# Variants of a nanobody directed at an ABM domain-containing protein

Target, ABM domain-containing protein: MTAVQFVLIIHDVADYDAWKAVFDDAASLRRDAGELSYQVLCDDTDPNRVVHFSQWRSLAEARNFFESERLVEIRAHAGVESPAFLYLNQRASGDLRRSPTSLGVGAGRKQCAVEPGG

Starting nanobody, numbered sequentially along the chain: EVQLVESGGGLVQAGGSLRLFCAASGFTFSDYAMSWLRQAPGKRREWVALISASGRTVYADSVKDRFTISRDNAKNTVSLQMNSLKPEDTAIYFCARTDFLVGSPRGDGGGYWGQGTQVTVSS

Predicted complex (target, then binder):
Amino acid sequence: MTAVQFVLIIHDVADYDAWKAVFDDAASLRRDAGELSYQVLCDDTDPNRVVHFSQWRSLAEARNFFESERLVEIRAHAGVESPAFLYLNQRASGDLRRSPTSLGVGAGRKQCAVEPGG
Amino acid sequence: EVQLVESGGGLVQAGGSLRLFCAASGFTFSDYAMSWLRQAPGKRREWVALISASGRTVYADSVKDRFTISRDNAKNTVSLQMNSLKPEDTAIYFCARTDFLVGSPRGDGGGYWGQGTQVTVSS
């Protein structure tokens, strides 16, 4: 019963690059806590609405990390709404692309709108 | 308990410089990103600059190339060197602790911050 398990977190940030600098510095902390992989996504109309979508070893470890006294205390002190986040079990996945040989070219990935064009 | 104490504010002529300091205690300072925020009279608190735990720096466009954030992990301090000051930089400046789950502080939210230090830039 080893389900593929994810956490989805929506942040409203002041500046993507500032958020990303902090996010990247916490990578070892998240890995040691049980995060396996992640995607960082953004709303196509609001580059400061950032989504952290991550795969975890277990939701128990993810809850221990995100609901730690440290993080609960930070939110209570700030007096602001928590980020929206969900603890998820994968129920299905699929690939609807045609074979690469029949399609020609795959699309590249895009980051948030603040990703520089240069 | 987390404590952040800002200092170094004052009155300065336009074009001048000030250096702000923030003394931090009550947490493992080297593990956290630190930010400067400011609040002008009648306006919301806005983010100014951030230095990550690893020392990466990010600045708001309005202060880029004029302000420099730095940290001293041995002394648990964050500094903001402010050069080429303008009257629109007049504000109370706050030091804030930032966590990746909170992201960059929104103007009026996220993280811990101190009492602030007043900076007044005269024309």

All structures and binding effects described here were computed, and none was measured.

## Candidate 1: R56G and L101I

Relative to the starting nanobody, the first parent, R56G with L101I was predicted to be detrimental to binding. In the parent, Arg56 of CDR2 formed a salt bridge with target Asp24 and lay against Ala21, while Leu101 of CDR3 met target Phe66 and Leu71. Glycine cannot form that bridge, and β-branched isoleucine may have fitted less well. The candidate could not be placed reliably, so both explanations were tentative.

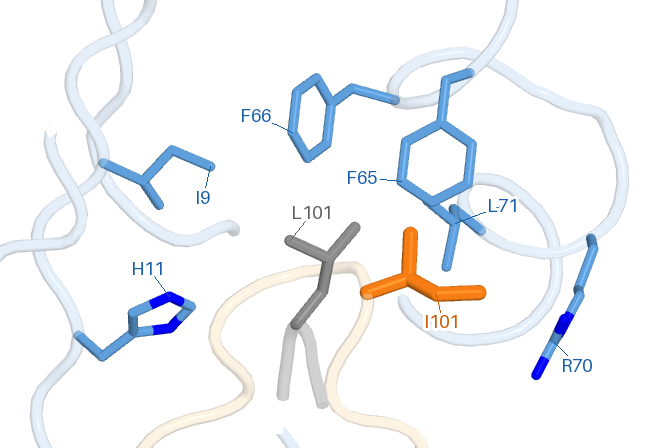
L101I is overlaid on the parent's pose near target Phe66 and Leu71, with the old side chain gray, the new one orange and target residues blue. These views use one predicted model apiece and draw its polar contacts as dashes; the text counts only contacts that most of the models share.

## Candidate 2: S52D and Y112F

The S52D and Y112F mutant was computationally classified as strongly affinity-reducing. Binder Ser52 in CDR2 had hydrogen-bonded to target Asp25, and binder Tyr112 in CDR3 had rested on target His77. No dependable model of the new complex emerged. Repulsion between two aspartates was plausible, but neither change was tested alone.

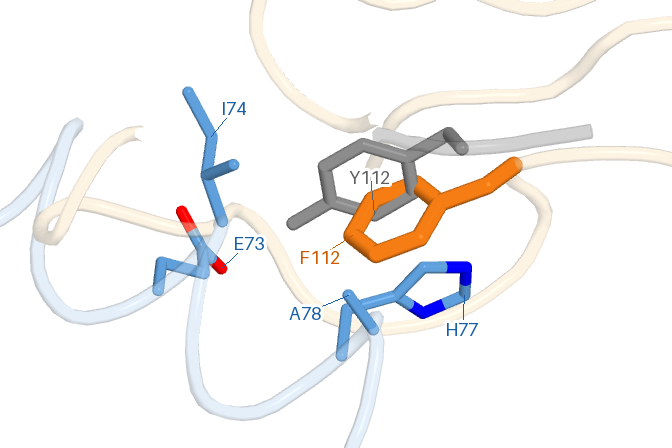
Y112F is overlaid on the parent's pose beside target Glu73, Ile74, His77 and Ala78.

## Candidate 3: F100Y and S104I

The F100Y and S104I variant was predicted to be a stronger binder and became the parent. In CDR3, Phe100 had contacted target Val22, Phe23, Ala26, Arg30 and Phe65, whereas the more polar Tyr100 reached only Ala26 and Leu29. However, Ile104 met target Ala18, where serine had made no lasting contact, and binder Val102 and Arg106 engaged target Arg75 and Val13, respectively. Broader engagement of the loop may have explained the gain, which could not be assigned to either change.

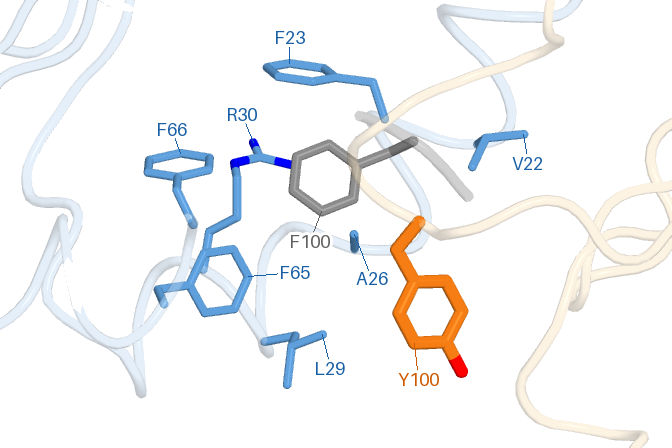
F100Y is shown among target Val22, Phe23, Ala26, Leu29 and Phe65.

## Candidate 4: Y100W

Y100W was predicted to benefit binding relative to the parent and was carried forward. Trp100 contacted target Val22, Phe23, Ala26, Arg30, His52, Phe65 and Phe66, and its backbone hydrogen-bonded to Trp19. The large indole probably filled this mostly hydrophobic pocket better than tyrosine. Neighboring Leu101 gained a backbone hydrogen bond to target His11, although binder Ile104 left target Ala18.

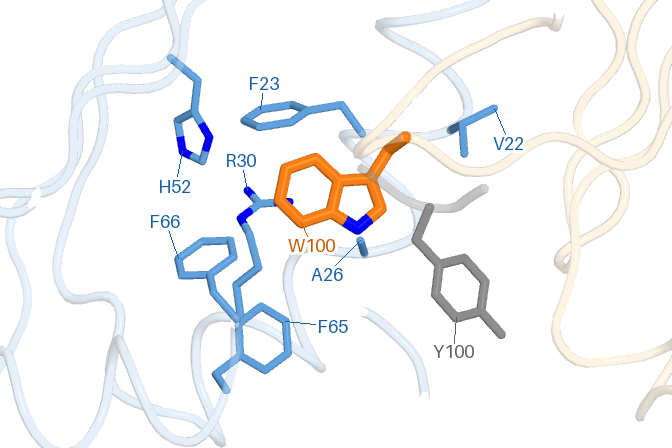
Y100W is shown among target Phe23, His52, Phe65 and Phe66, with the parent overlaid on the new pose.

## Candidate 5: P105T

The P105T mutant was classified as affinity-neutral in the predictions, and the parent was kept. Pro105 in CDR3 had grazed target Glu81, and threonine only brushed Asp12, Val13 and Ala14. Such marginal contacts were consistent with the lack of an effect.

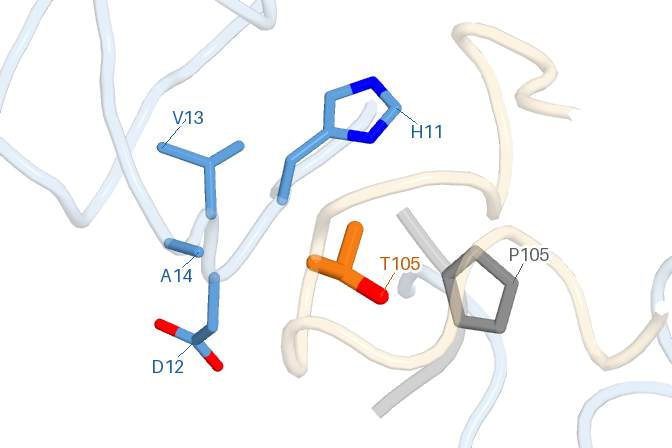
P105T is shown beside target Asp12, Val13 and Ala14, with the parent overlaid on the new pose.

## Candidate 6: V58M, L101F and G107R

The variant combining V58M, L101F and G107R was modelled as a weaker binder than the parent. In CDR2, Met58 kept valine's contact with target Asp17 but lost Ala18. Phe101 retained most of leucine's partners, whereas Arg107 in CDR3 lost glycine's backbone hydrogen bond to target Glu81. Binder Ser54 also lost a hydrogen bond to target Asp25. These losses may have outweighed the new contacts of Phe101 with target Ile9 and Trp19.

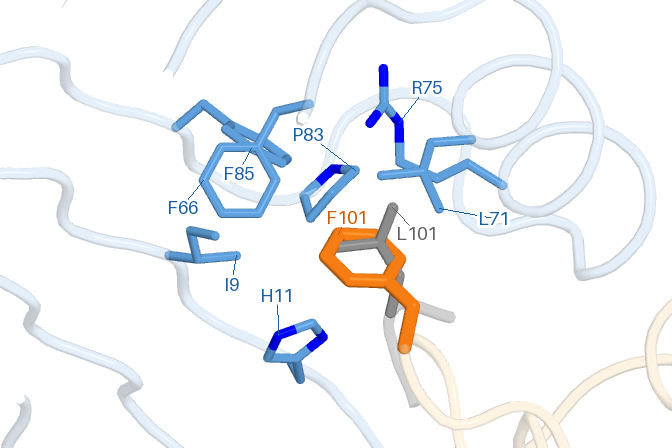
L101F is shown among target Ile9, His11, Phe66, Leu71 and Phe85.

## Candidate 7: R106S

R106S was computed to be beneficial for binding and gave the next parent. Arg106 in CDR3 had hydrogen-bonded to the backbone of target Asp12 and lain against Asp12 and Ala14. Serine made no persistent contact, so the contacts did not explain the improvement.

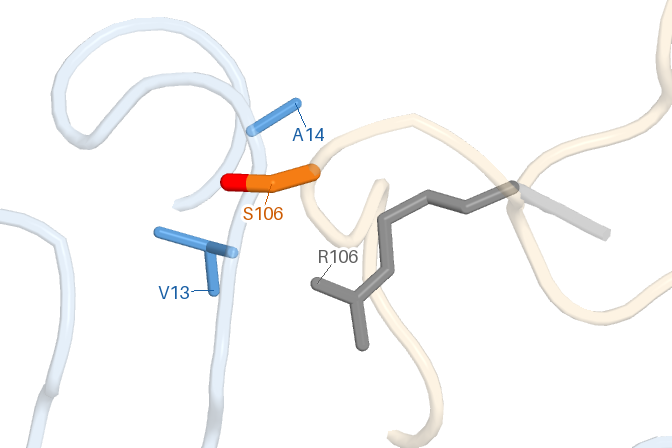
R106S is shown near target Val13 and Ala14, with the parent overlaid on the new pose.

## Candidate 8: P105T

On the Ser106 parent, the predicted classification of P105T was affinity-reducing. Proline had no stable target contact, and threonine only skimmed target Asp12. The cost may have arisen from loop conformation, since the same change had appeared neutral beside Arg106.

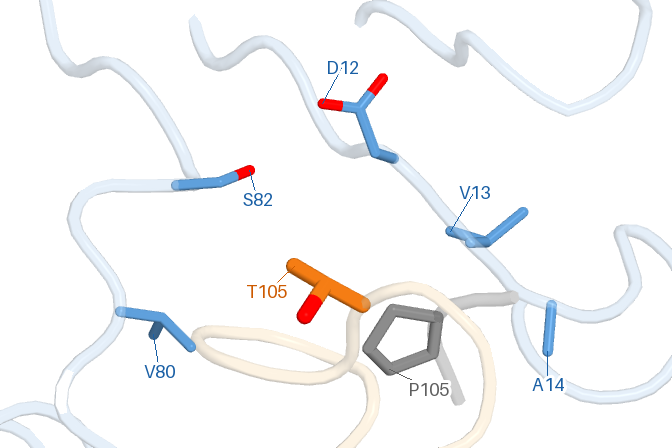
P105T is shown near target Asp12, Val13, Ala14, Val80 and Ser82.

## Candidate 9: P105T and G111D

As a variant of the parent, P105T with G111D was predicted to bind more weakly. Thr105 lightly touched target Val13. In CDR3, Asp111 lay against target Ile74, His77 and Ala78, where glycine had only grazed His77. These added contacts, which put a charge on a largely nonpolar surface, did not rescue P105T.

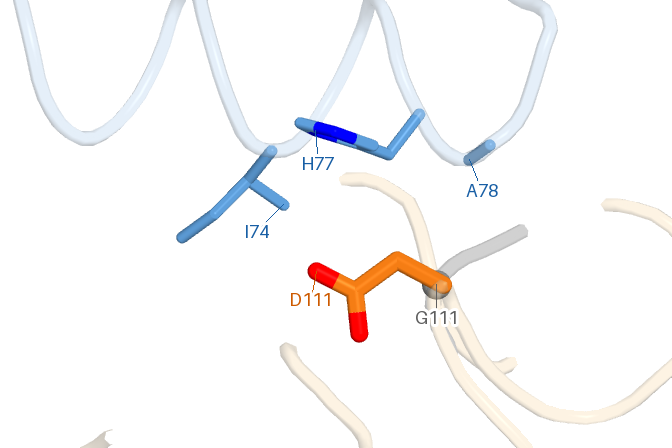
G111D is shown against target Ile74, His77 and Ala78.

## Candidate 10: P105F

P105F was predicted to impair binding relative to the parent. Unlike proline, Phe105 reached target Ala14, but binder Ile104 lost its own contact with that residue. The ring therefore appeared to displace a neighbor without extending the interface.

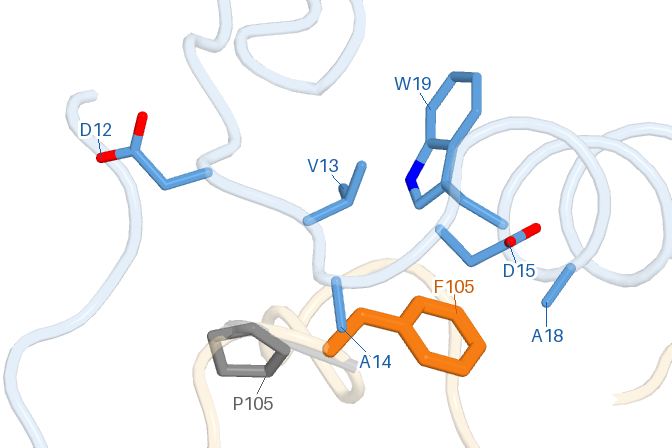
P105F is shown near target Ala14, Asp15, Ala18 and Trp19.

## Candidate 11: P105T, S106R and D108G

The P105T, S106R and D108G mutant was computationally classified as affinity-enhancing and became the parent. None of the three replaced CDR3 residues had held a steady target contact. Now Thr105 and the backbone of Gly107 hydrogen-bonded to target Glu81, while Arg106 paired backbones with target Asp12 and formed salt bridges with Asp12 and Asp46. Binder Trp100 lost its contacts with target Trp19 and His52.

This sequence differed from candidate 5 only by D108G, which indirectly implicated that change. Because Gly108 itself hardly touched target Glu81, it may have acted by freeing the backbone or by removing a negative charge near an acidic surface.

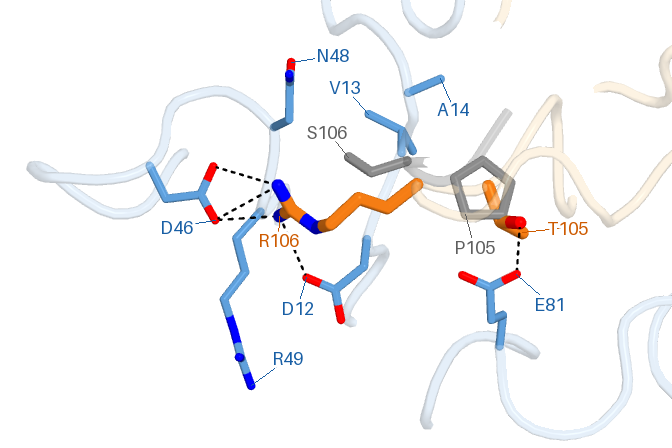
S106R and P105T are shown with target Asp12, Asp46 and Glu81.

## Candidate 12: Y32W, T105V and G110N

The Y32W, T105V and G110N variant was modelled as a much weaker binder. In CDR1, Trp32 stayed against target Arg70 but lacked tyrosine's hydrogen bond. Val105, similar to threonine in shape but without a hydroxyl, lost the bond to target Glu81. In CDR3, Asn110 met target Val80, whereas glycine had brushed His77 and Ala78. The two missing hydrogen bonds offered a plausible cause, although the changes were not separated.

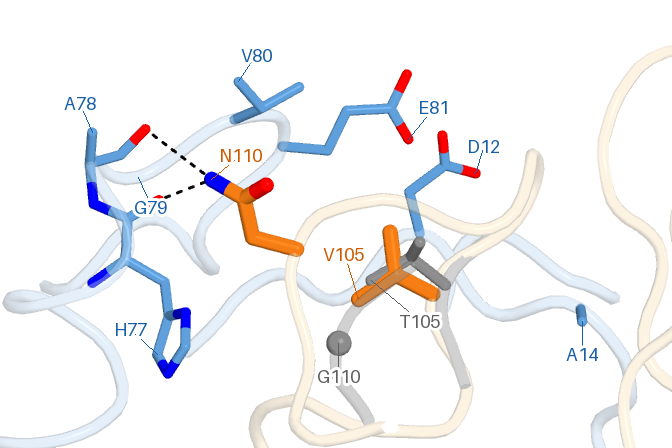
T105V and G110N are shown near target Asp12, His77, Val80 and Glu81.

## Candidate 13: R106I

R106I was predicted to be highly detrimental to binding. Isoleucine touched target Asp12 and Val13 but lost both salt bridges and the backbone pairing. Serine had been favorable here in candidate 7, when arginine formed no such bridges, so the value of the charge probably depended on how the loop presented it.

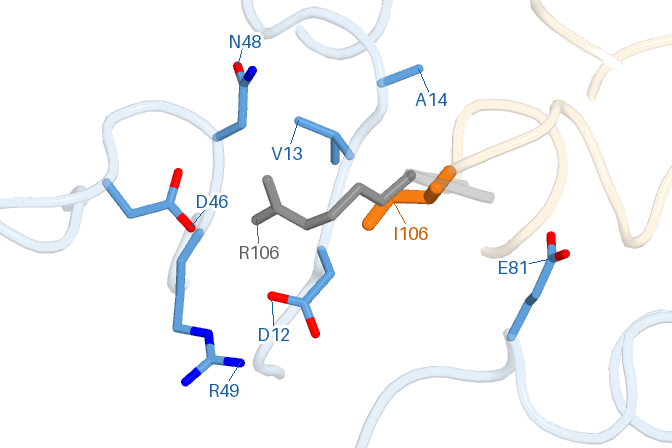
R106I is shown beside target Asp12, Val13 and Asp46.

## Candidate 14: L50Y and T105M

The predictions classed the L50Y and T105M mutant as strongly affinity-reducing. Leu50 in CDR2 had covered target Ala18 and Val22; tyrosine kept Val22 and hydrogen-bonded to Asp25. Met105 gave up threonine's bond to target Glu81 and lay against His77. The nanobody shifted, and its Tyr32 lost target Arg70, suggesting that the original pose accommodated one or both larger side chains poorly.

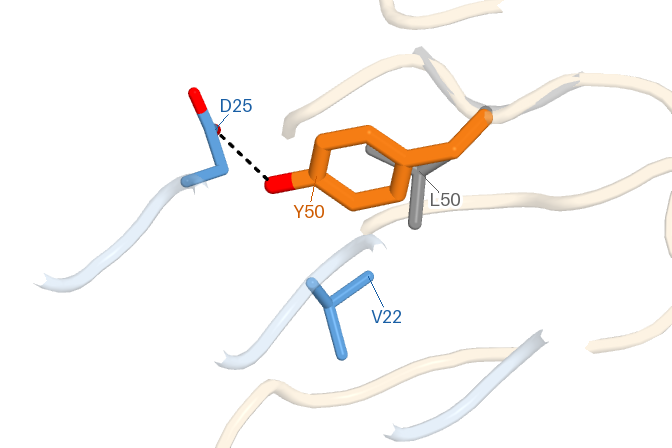
L50Y is shown beside target Val22 and Asp25, with the parent overlaid on the new pose.

## Candidate 15: Y32T, G107R and Y112F

The Y32T, G107R and Y112F variant was expected to be a weaker binder than the parent. The short Thr32 no longer held target Arg70, and Arg107 touched target Glu81 without glycine's backbone hydrogen bond. Phe112 preserved the contact with target His77. The losses at binder positions 32 and 107 echoed candidates 12 and 6, though their separate costs remained unknown.

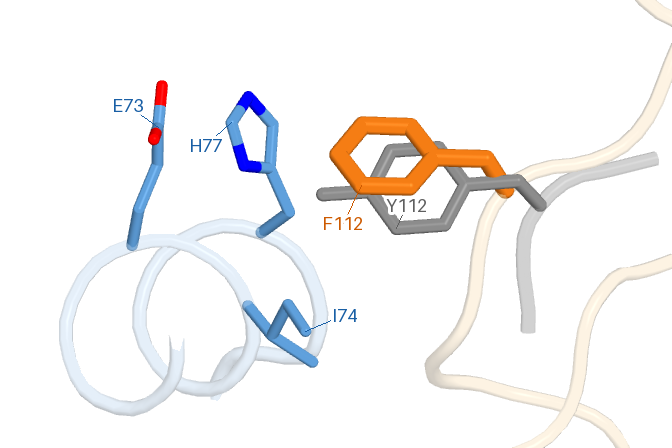
Y112F is shown beside target Glu73, Ile74 and His77.

## Final design: F100W, S104I, P105T and D108G

Candidate 11 ranked best overall, with a confidently modelled interface and far better predicted binding than the starting nanobody.

Final sequence: EVQLVESGGGLVQAGGSLRLFCAASGFTFSDYAMSWLRQAPGKRREWVALISASGRTVYADSVKDRFTISRDNAKNTVSLQMNSLKPEDTAIYFCARTDWLVGITRGGGGGYWGQGTQVTVSS

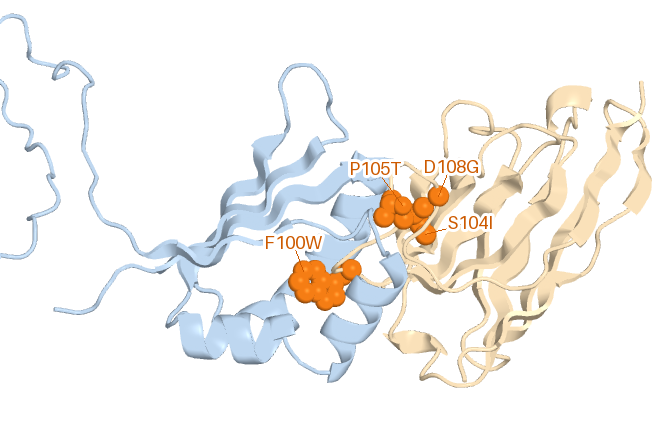
The final complex is shown with the target pale blue, the binder pale orange and side chains that differ from the start as orange spheres.

The predictions favored a hydrophobic CDR3 anchor, with tryptophan at 100 in the pocket lined by target Phe23, Phe65 and Phe66, followed by aliphatic residues at 101, 102 and 104. Beside it, the target's acidic Asp12, Asp46 and Glu81 were best matched by a hydroxyl at 105, arginine at 106 and glycines at 107 and 108, apparently acting as a set. Retained polar contacts linked binder Tyr32 and Asp99 to target Arg70, binder Ser52 and Ser54 to target Asp25, and binder Arg56 to target Asp24. Nonpolar binder Trp47, Leu50 and Val58 covered the surface around target Ala18.

The predictions disfavored nonpolar replacements at 105 and isoleucine in place of the salt-bridged Arg106. On the weaker evidence of combined changes, they also argued against an acid at 52, added bulk at 50 or 107, and removal of the polar contacts at 32 or 56.